# Editing a nanobody against a DUF3574 protein

The target is a bacterial DUF3574 domain-containing protein.

Target sequence: MPSIAKQYEIYLPILYNDGTEIETGKFDTIEQELVEQFGGVTAMQRQFPLKGMWKGERQTYLDKIVVFTVVDFRGSVGQDFFTHYKEELKQRFQQEEILITAHDLTVI

Starting nanobody, numbered sequentially rather than by an antibody scheme: QVQLVESGGGLVQVGGSLRLSCVVSGSVDNILTMGWYRQAPGKRREMVADITSGGYTFYAGSVKGRFTISRDNAKKTSYLQMNNVKPEDTGVYYCRLFSDRIYWGQGTQVTVSS

Predicted complex (target, then binder):
Amino acid sequence: MPSIAKQYEIYLPILYNDGTEIETGKFDTIEQELVEQFGGVTAMQRQFPLKGMWKGERQTYLDKIVVFTVVDFRGSVGQDFFTHYKEELKQRFQQEEILITAHDLTVI
Amino acid sequence: QVQLVESGGGLVQVGGSLRLSCVVSGSVDNILTMGWYRQAPGKRREMVADITSGGYTFYAGSVKGRFTISRDNAKKTSYLQMNNVKPEDTGVYYCRLFSDRIYWGQGTQVTVSS
Repeated sequence: MPSIAKQYEIYLPILYNDGTEIETGKFDTIEQELVEQFGGVTAMQRQFPLKGMWKGERQTYLDKIVVFTVVDFRGSVGQDFFTHYKEELKQRFQQEEILITAHDLTVI
Repeated sequence: QVQLVESGGGLVQVGGSLRLSCVVSGSVDNILTMGWYRQAPGKRREMVADITSGGYTFYAGSVKGRFTISRDNAKKTSYLQMNNVKPEDTGVYYCRLFSDRIYWGQGTQVTVSS
């Protein structure tokens, strides 16, 4: 029988605003927290290629982000958690904004 | 009301050891992560160590191998063992926890003298 759930996606940069790399252990901590809170998590790196010309040479730049995906079967309880978690992640990642999306699911 | 009470700060000589403790009081459930941050004068507060309820630990590179974080989930307490301290470890050390929201302690001073 189908069940109702919410899918949350957390979009995180791999660099601080000054261009230095964010410590990989911060992503590992998030993974552990989400497993502990929700029983599971999927993490994925996505690349957003950019094209440009510099000094007459064609260059392709890649913006990398990490996306954590969580499916929550507890109705709206997860939304309160992620509202607070967003503020936590803004501090950890030194970002003014962190994108977290929620999507309703029917699970077959 | 949730309160985080740090103890164990003070003066320590270079190369010495110090143990910080943080006790959580009040009604808080599902403490996911406990940690320690520090702030030196004129600098941004920085992460030192985190530990999840399942025991996963993460350390700042500057303290890895010298500091050890641990927690006692039943006592809602975290510990930071600081070994082989260096002058750059001087600062105010803040206990922190995340459950369904963020809580901070008031901080304890650690001063490393030569």

Every structure and outcome here is computed, not measured in an experiment.

## CDR2 and CDR3 at the target's glutamates

Problem: With Thr52Arg and Asp100Gly, how does the nanobody bind compared with the starting design, our first incumbent?

Solution: It is predicted to bind more weakly. Binder Thr52 in CDR2 hydrogen-bonds to target Glu36, while binder Asp100 in CDR3 only grazes target His84. The candidate has no reliable pose, and neither edit can be blamed alone.

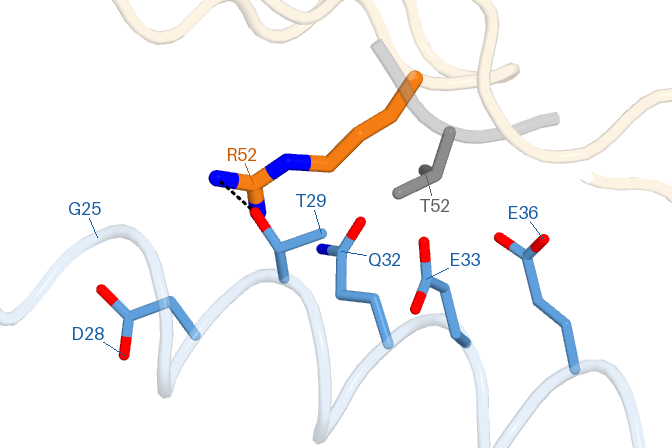
Thr52Arg near target Gln32, Glu33 and Glu36, with the old side chain gray, the new one orange and target residues blue. Each close-up shows one of several predicted models, with close polar atoms joined by dashes; only those that persist from model to model count as bonds in the text.

Problem: What do Arg96Asn and Asp100Thr, both in CDR3, do to binding?

Solution: They weaken predicted binding. Binder Arg96 forms a salt bridge with target Glu88, which neutral asparagine cannot replace. That is a plausible cause, though the candidate's placement is uncertain.

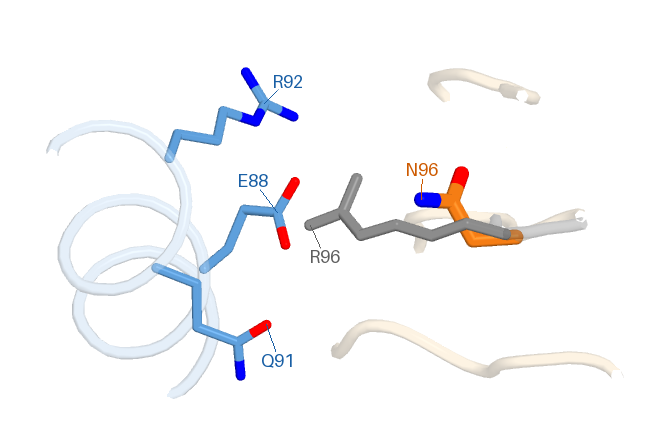
Arg96Asn laid onto the incumbent's pose, near target Glu88, Gln91 and Arg92.

Problem: How does Arg96Gln alone fare against the incumbent?

Solution: It fares worse in the prediction, with no dependable pose. This single edit suggests that the salt bridge to target Glu88 outweighs any repulsion from nearby target Arg92.

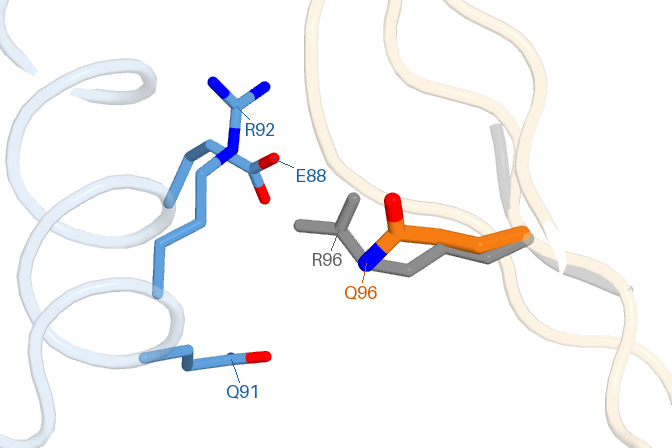
Arg96Gln laid onto the incumbent's pose, near target Glu88, Gln91 and Arg92.

Problem: Is Ser53Asn in CDR2 an improvement?

Solution: No, predicted binding is on par, so the incumbent stays. Serine hydrogen-bonds to target Glu36, and asparagine keeps a bond through its own backbone, which may explain the tie.

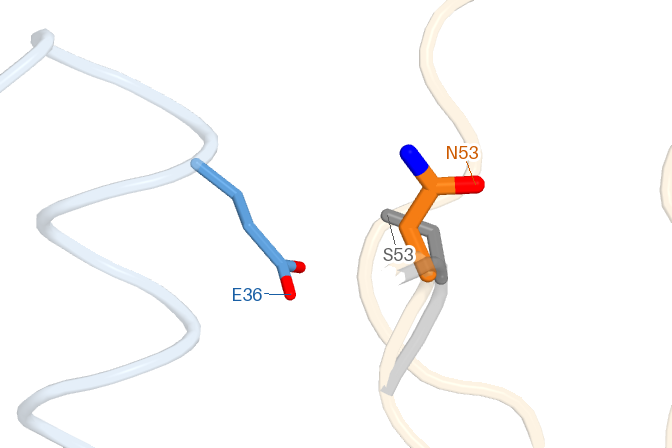
Ser53Asn beside target Glu36.

Problem: Does Thr52Gln sacrifice binding strength?

Solution: Yes, predicted strength drops, and the candidate cannot be placed reliably. Both glutamine and arginine are longer than threonine, so the hydrogen bond to target Glu36 may need a compact side chain.

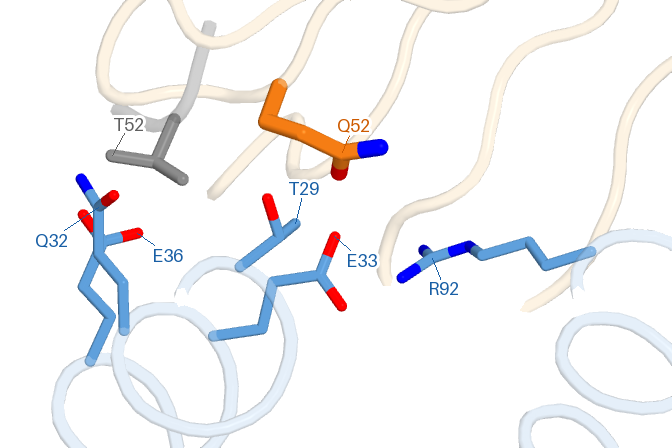
Thr52Gln near target Thr29, Gln32, Glu33 and Glu36.

Problem: Do Gly54Arg and Asp100Asn reduce the binder's hold?

Solution: Yes, the modelled hold is reduced. The backbone of binder Gly54 in CDR2 hydrogen-bonds to target Glu36. Arginine might seem suited to that acid, but without a trustworthy pose the contacts cannot explain the loss.

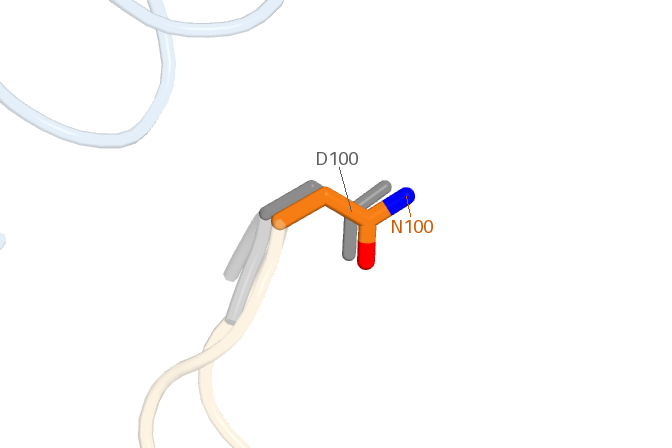
Asp100Asn, with no target residue close enough to draw.

Problem: How does the Ser53Arg candidate bind compared with the incumbent?

Solution: It is predicted to bind more tightly and becomes the incumbent. Serine's hydrogen bond to target Glu36 gives way to one from arginine to that residue's backbone. Positive charge may suit this acidic helix, although no salt bridge appears.

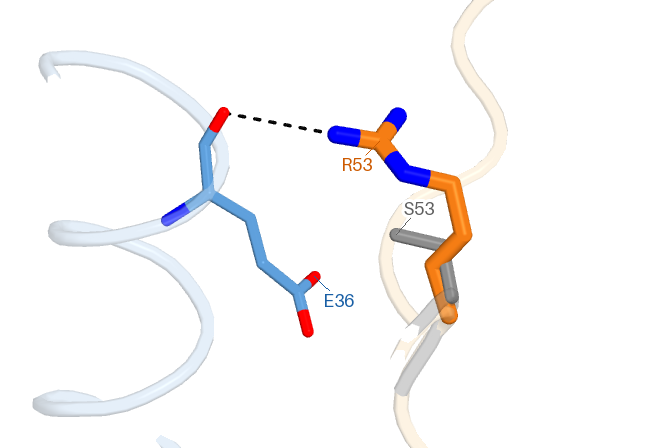
Ser53Arg beside target Glu36.

Problem: What does Ile102Ser in CDR3 do to binding?

Solution: It strengthens predicted binding and is kept. Isoleucine rests against target Glu88, whereas serine hydrogen-bonds to it, probably a better match for a charged residue. The gain comes despite lost hydrogen bonds from binder Thr52 and Arg53 to target Glu36, and from binder Asp100 to target His84.

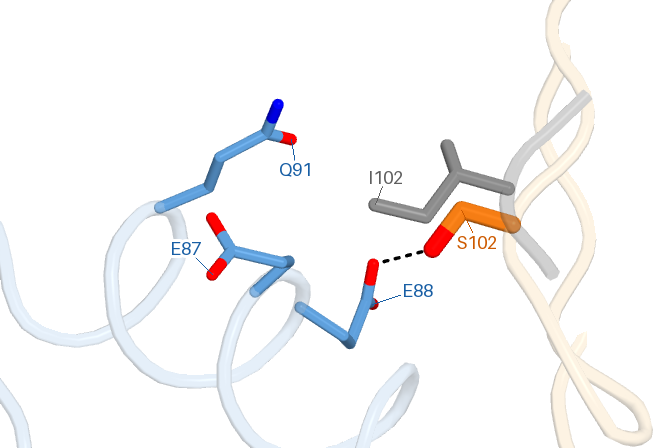
Ile102Ser near target Glu87, Glu88 and Gln91.

## Along the target helix from Gly25 to Gln37

Problem: How does a candidate with Tyr56Ser and Asp100Gly fare?

Solution: It fares worse in the prediction. Binder Tyr56 in CDR2 hydrogen-bonds to target Asp28 and lies against Asp28, Thr29 and Gln32, of which serine reaches only Gln32. Binder Phe58 also loses contacts. New ones, including a salt bridge from binder Arg44 to target Asp18, apparently fail to compensate.

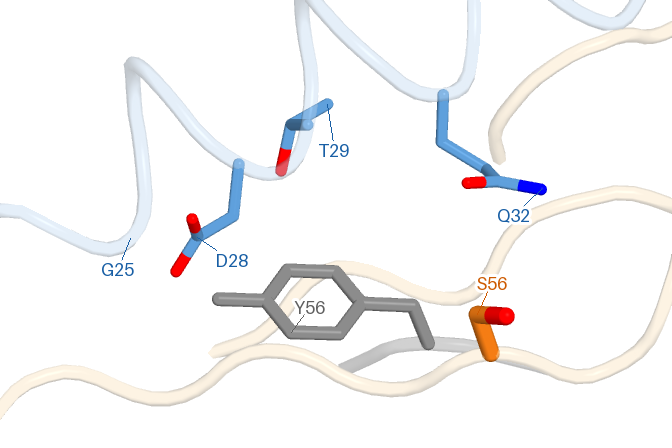
Tyr56Ser near target Asp28, Thr29 and Gln32.

Problem: Are Thr33Tyr in CDR1 and Ser102Thr an improvement?

Solution: No, computed binding is level, and neither is kept. Binder position 33 trades a hydrogen bond to target Glu33 for packing against target Thr29 and Arg92. Threonine at binder position 102 preserves the bond to target Glu88. Gains and losses may simply cancel.

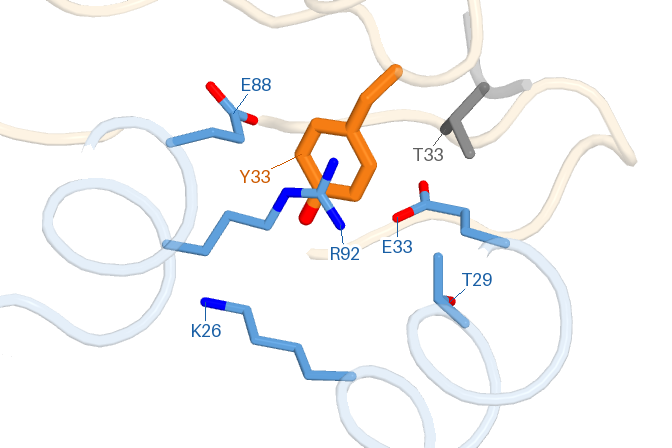
Thr33Tyr near target Thr29, Glu33 and Arg92.

Problem: Do Gly54Leu and Asp100Ser sacrifice binding strength?

Solution: No, predicted strength improves, and both carry forward. Leucine packs against target Glu36 in place of glycine's backbone bond, while serine just brushes target His84. In the binder's framework, Tyr37 gains contact with target Lys26, and Arg44 with target Tyr16 and Asp18, while CDR1 loses contacts. The benefit may come from this wider shift.

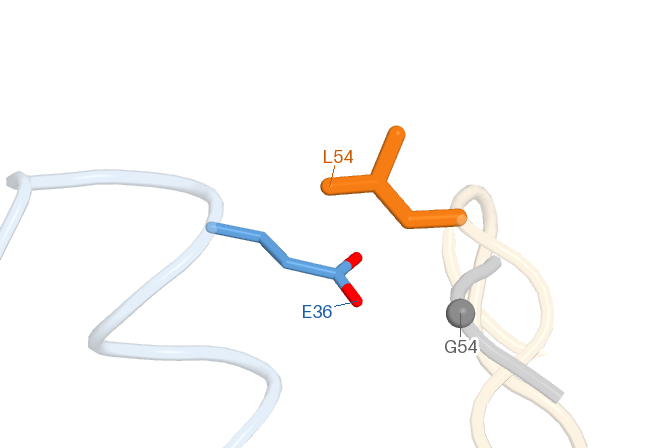
Gly54Leu beside target Glu36.

## CDR3 around target His84 and Glu88

Problem: Do Tyr59Gly and Arg101Tyr loosen the binder's hold?

Solution: No, the modelled hold becomes firmer, and both join the incumbent. Binder Arg101 has no stable contact at this stage, whereas tyrosine settles against target His84, as does binder Phe98. Binder position 59 in CDR2 hardly reaches target Gly25 either way. Aromatic packing is a plausible explanation, but the edits are not tested separately.

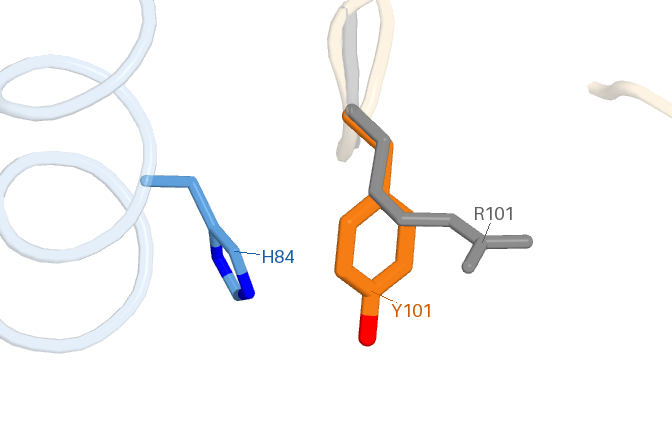
Arg101Tyr beside target His84.

Problem: How does a candidate with Phe98Pro and Tyr101Arg bind compared with the incumbent?

Solution: It is predicted to bind far more weakly. Binder Phe98 nestles among target Phe81, His84, Tyr85 and Glu88, and binder Tyr101 also leans on His84. Removing both rings probably dismantles this cluster, though no reliable pose emerges.

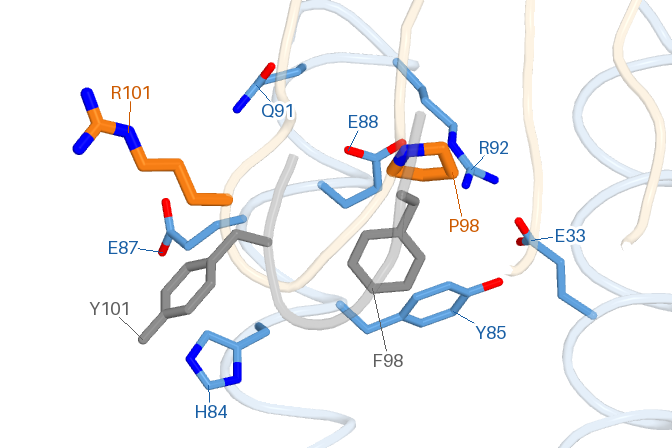
Phe98Pro and Tyr101Arg laid onto the incumbent's pose, near target His84, Tyr85 and Glu88.

Problem: What do Phe98Leu and Ser102Pro do to binding?

Solution: They greatly weaken predicted binding and leave the pose unresolved. Leucine is hydrophobic but lacks phenylalanine's flat ring. Proline has no hydroxyl for target Glu88 and may distort the loop. Either edit could be responsible.

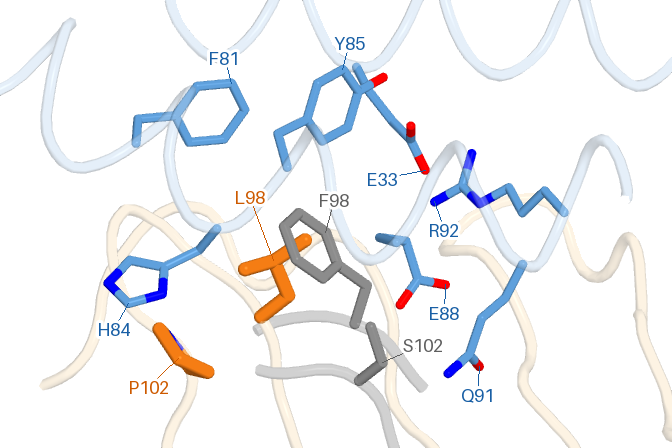
Phe98Leu and Ser102Pro near target Phe81, His84, Tyr85 and Glu88.

## Across both target helices

Problem: How does the pairing of Leu54Phe and Tyr101Glu fare?

Solution: It fares far worse in the prediction. Phenylalanine touches target Glu36 as leucine does. Glutamate gives up tyrosine's packing against target His84 and skims target Glu88, where like charges may repel. Some CDR1 and framework contacts vanish too.

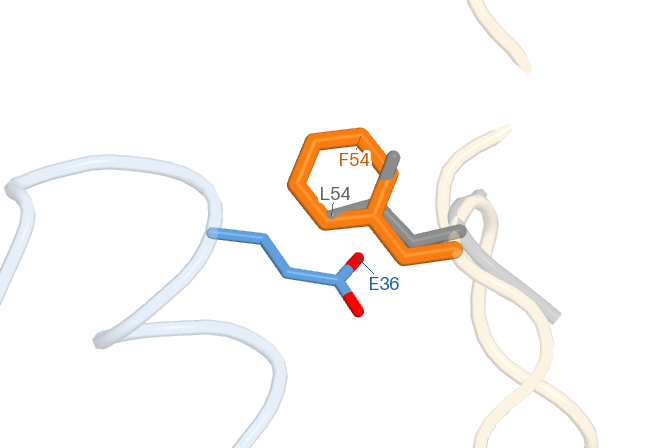
Leu54Phe beside target Glu36.

Problem: Are Thr52Ser and Tyr56His an improvement?

Solution: No, they are a large predicted step backward. Both positions still touch target Gln32, but serine lacks the hydrogen bond to target Glu36 that binder Thr52 has regained in the incumbent. Binder Tyr37 and Arg44 lose contacts while CDR1 gains some, suggesting that the nanobody shifts.

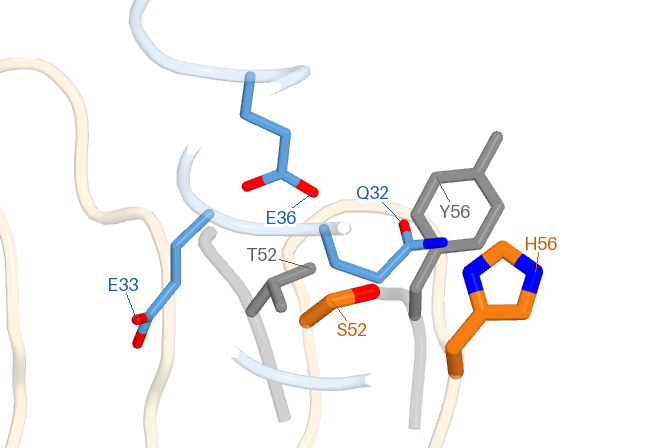
Thr52Ser and Tyr56His near target Gln32, Glu33 and Glu36.

Problem: Do Phe98Arg and Ser102Ile sacrifice binding strength?

Solution: Yes, predicted strength falls sharply, and no convincing pose remains. Arginine would bring charge into a largely aromatic patch, and isoleucine cannot reproduce serine's hydrogen bond to target Glu88.

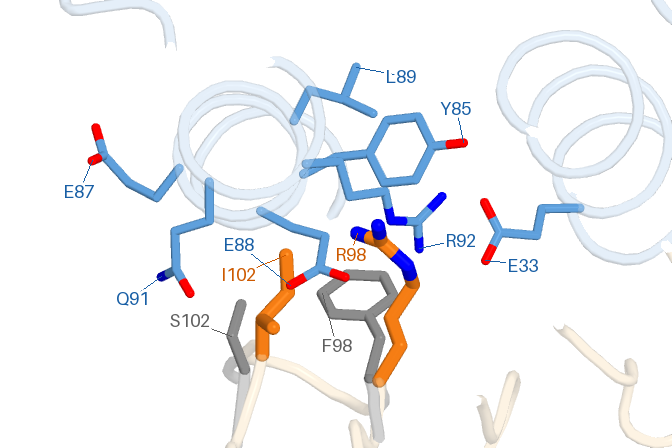
Phe98Arg and Ser102Ile laid onto the incumbent's pose, near target Tyr85, Glu88 and Arg92.

## The whole interface

The best design is the Tyr59Gly and Arg101Tyr candidate, which also carries Ser53Arg, Gly54Leu, Asp100Ser and Ile102Ser. It is predicted to bind far better than the start, with a confidently modelled interface.

Final sequence: QVQLVESGGGLVQVGGSLRLSCVVSGSVDNILTMGWYRQAPGKRREMVADITRLGYTFGAGSVKGRFTISRDNAKKTSYLQMNNVKPEDTGVYYCRLFSSYSYWGQGTQVTVSS

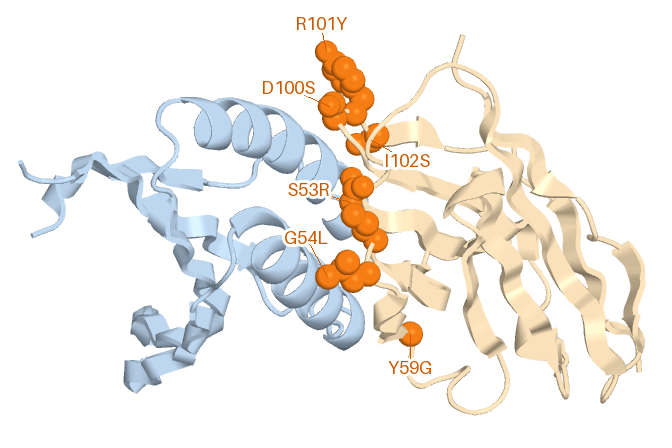
The final complex, with the target pale blue, the binder pale orange and side chains that differ from the start as orange spheres.

At the target's Glu88 helix, the predictions favor a salt bridge from binder Arg96 and a small hydroxyl side chain at position 102, each supported by a single edit. They also favor aromatic rings at binder positions 98 and 101, around target His84, though that evidence comes from paired edits.

At the target's Glu36 helix, they favor compact Thr52 and positively charged Arg53 on the binder, with Leu54 and Tyr56 supported only by paired edits. The binder's framework extends the modelled interface, notably through Arg44's salt bridge to target Asp18.

The predictions argue against lengthening binder residue 52, neutralizing Arg96, or giving up the aromatic residues at 56, 98 and 101. An acidic surface does not welcome arginine everywhere: it helps at binder position 53, yet the candidates carrying it at 52 or 54 are predicted to bind more weakly.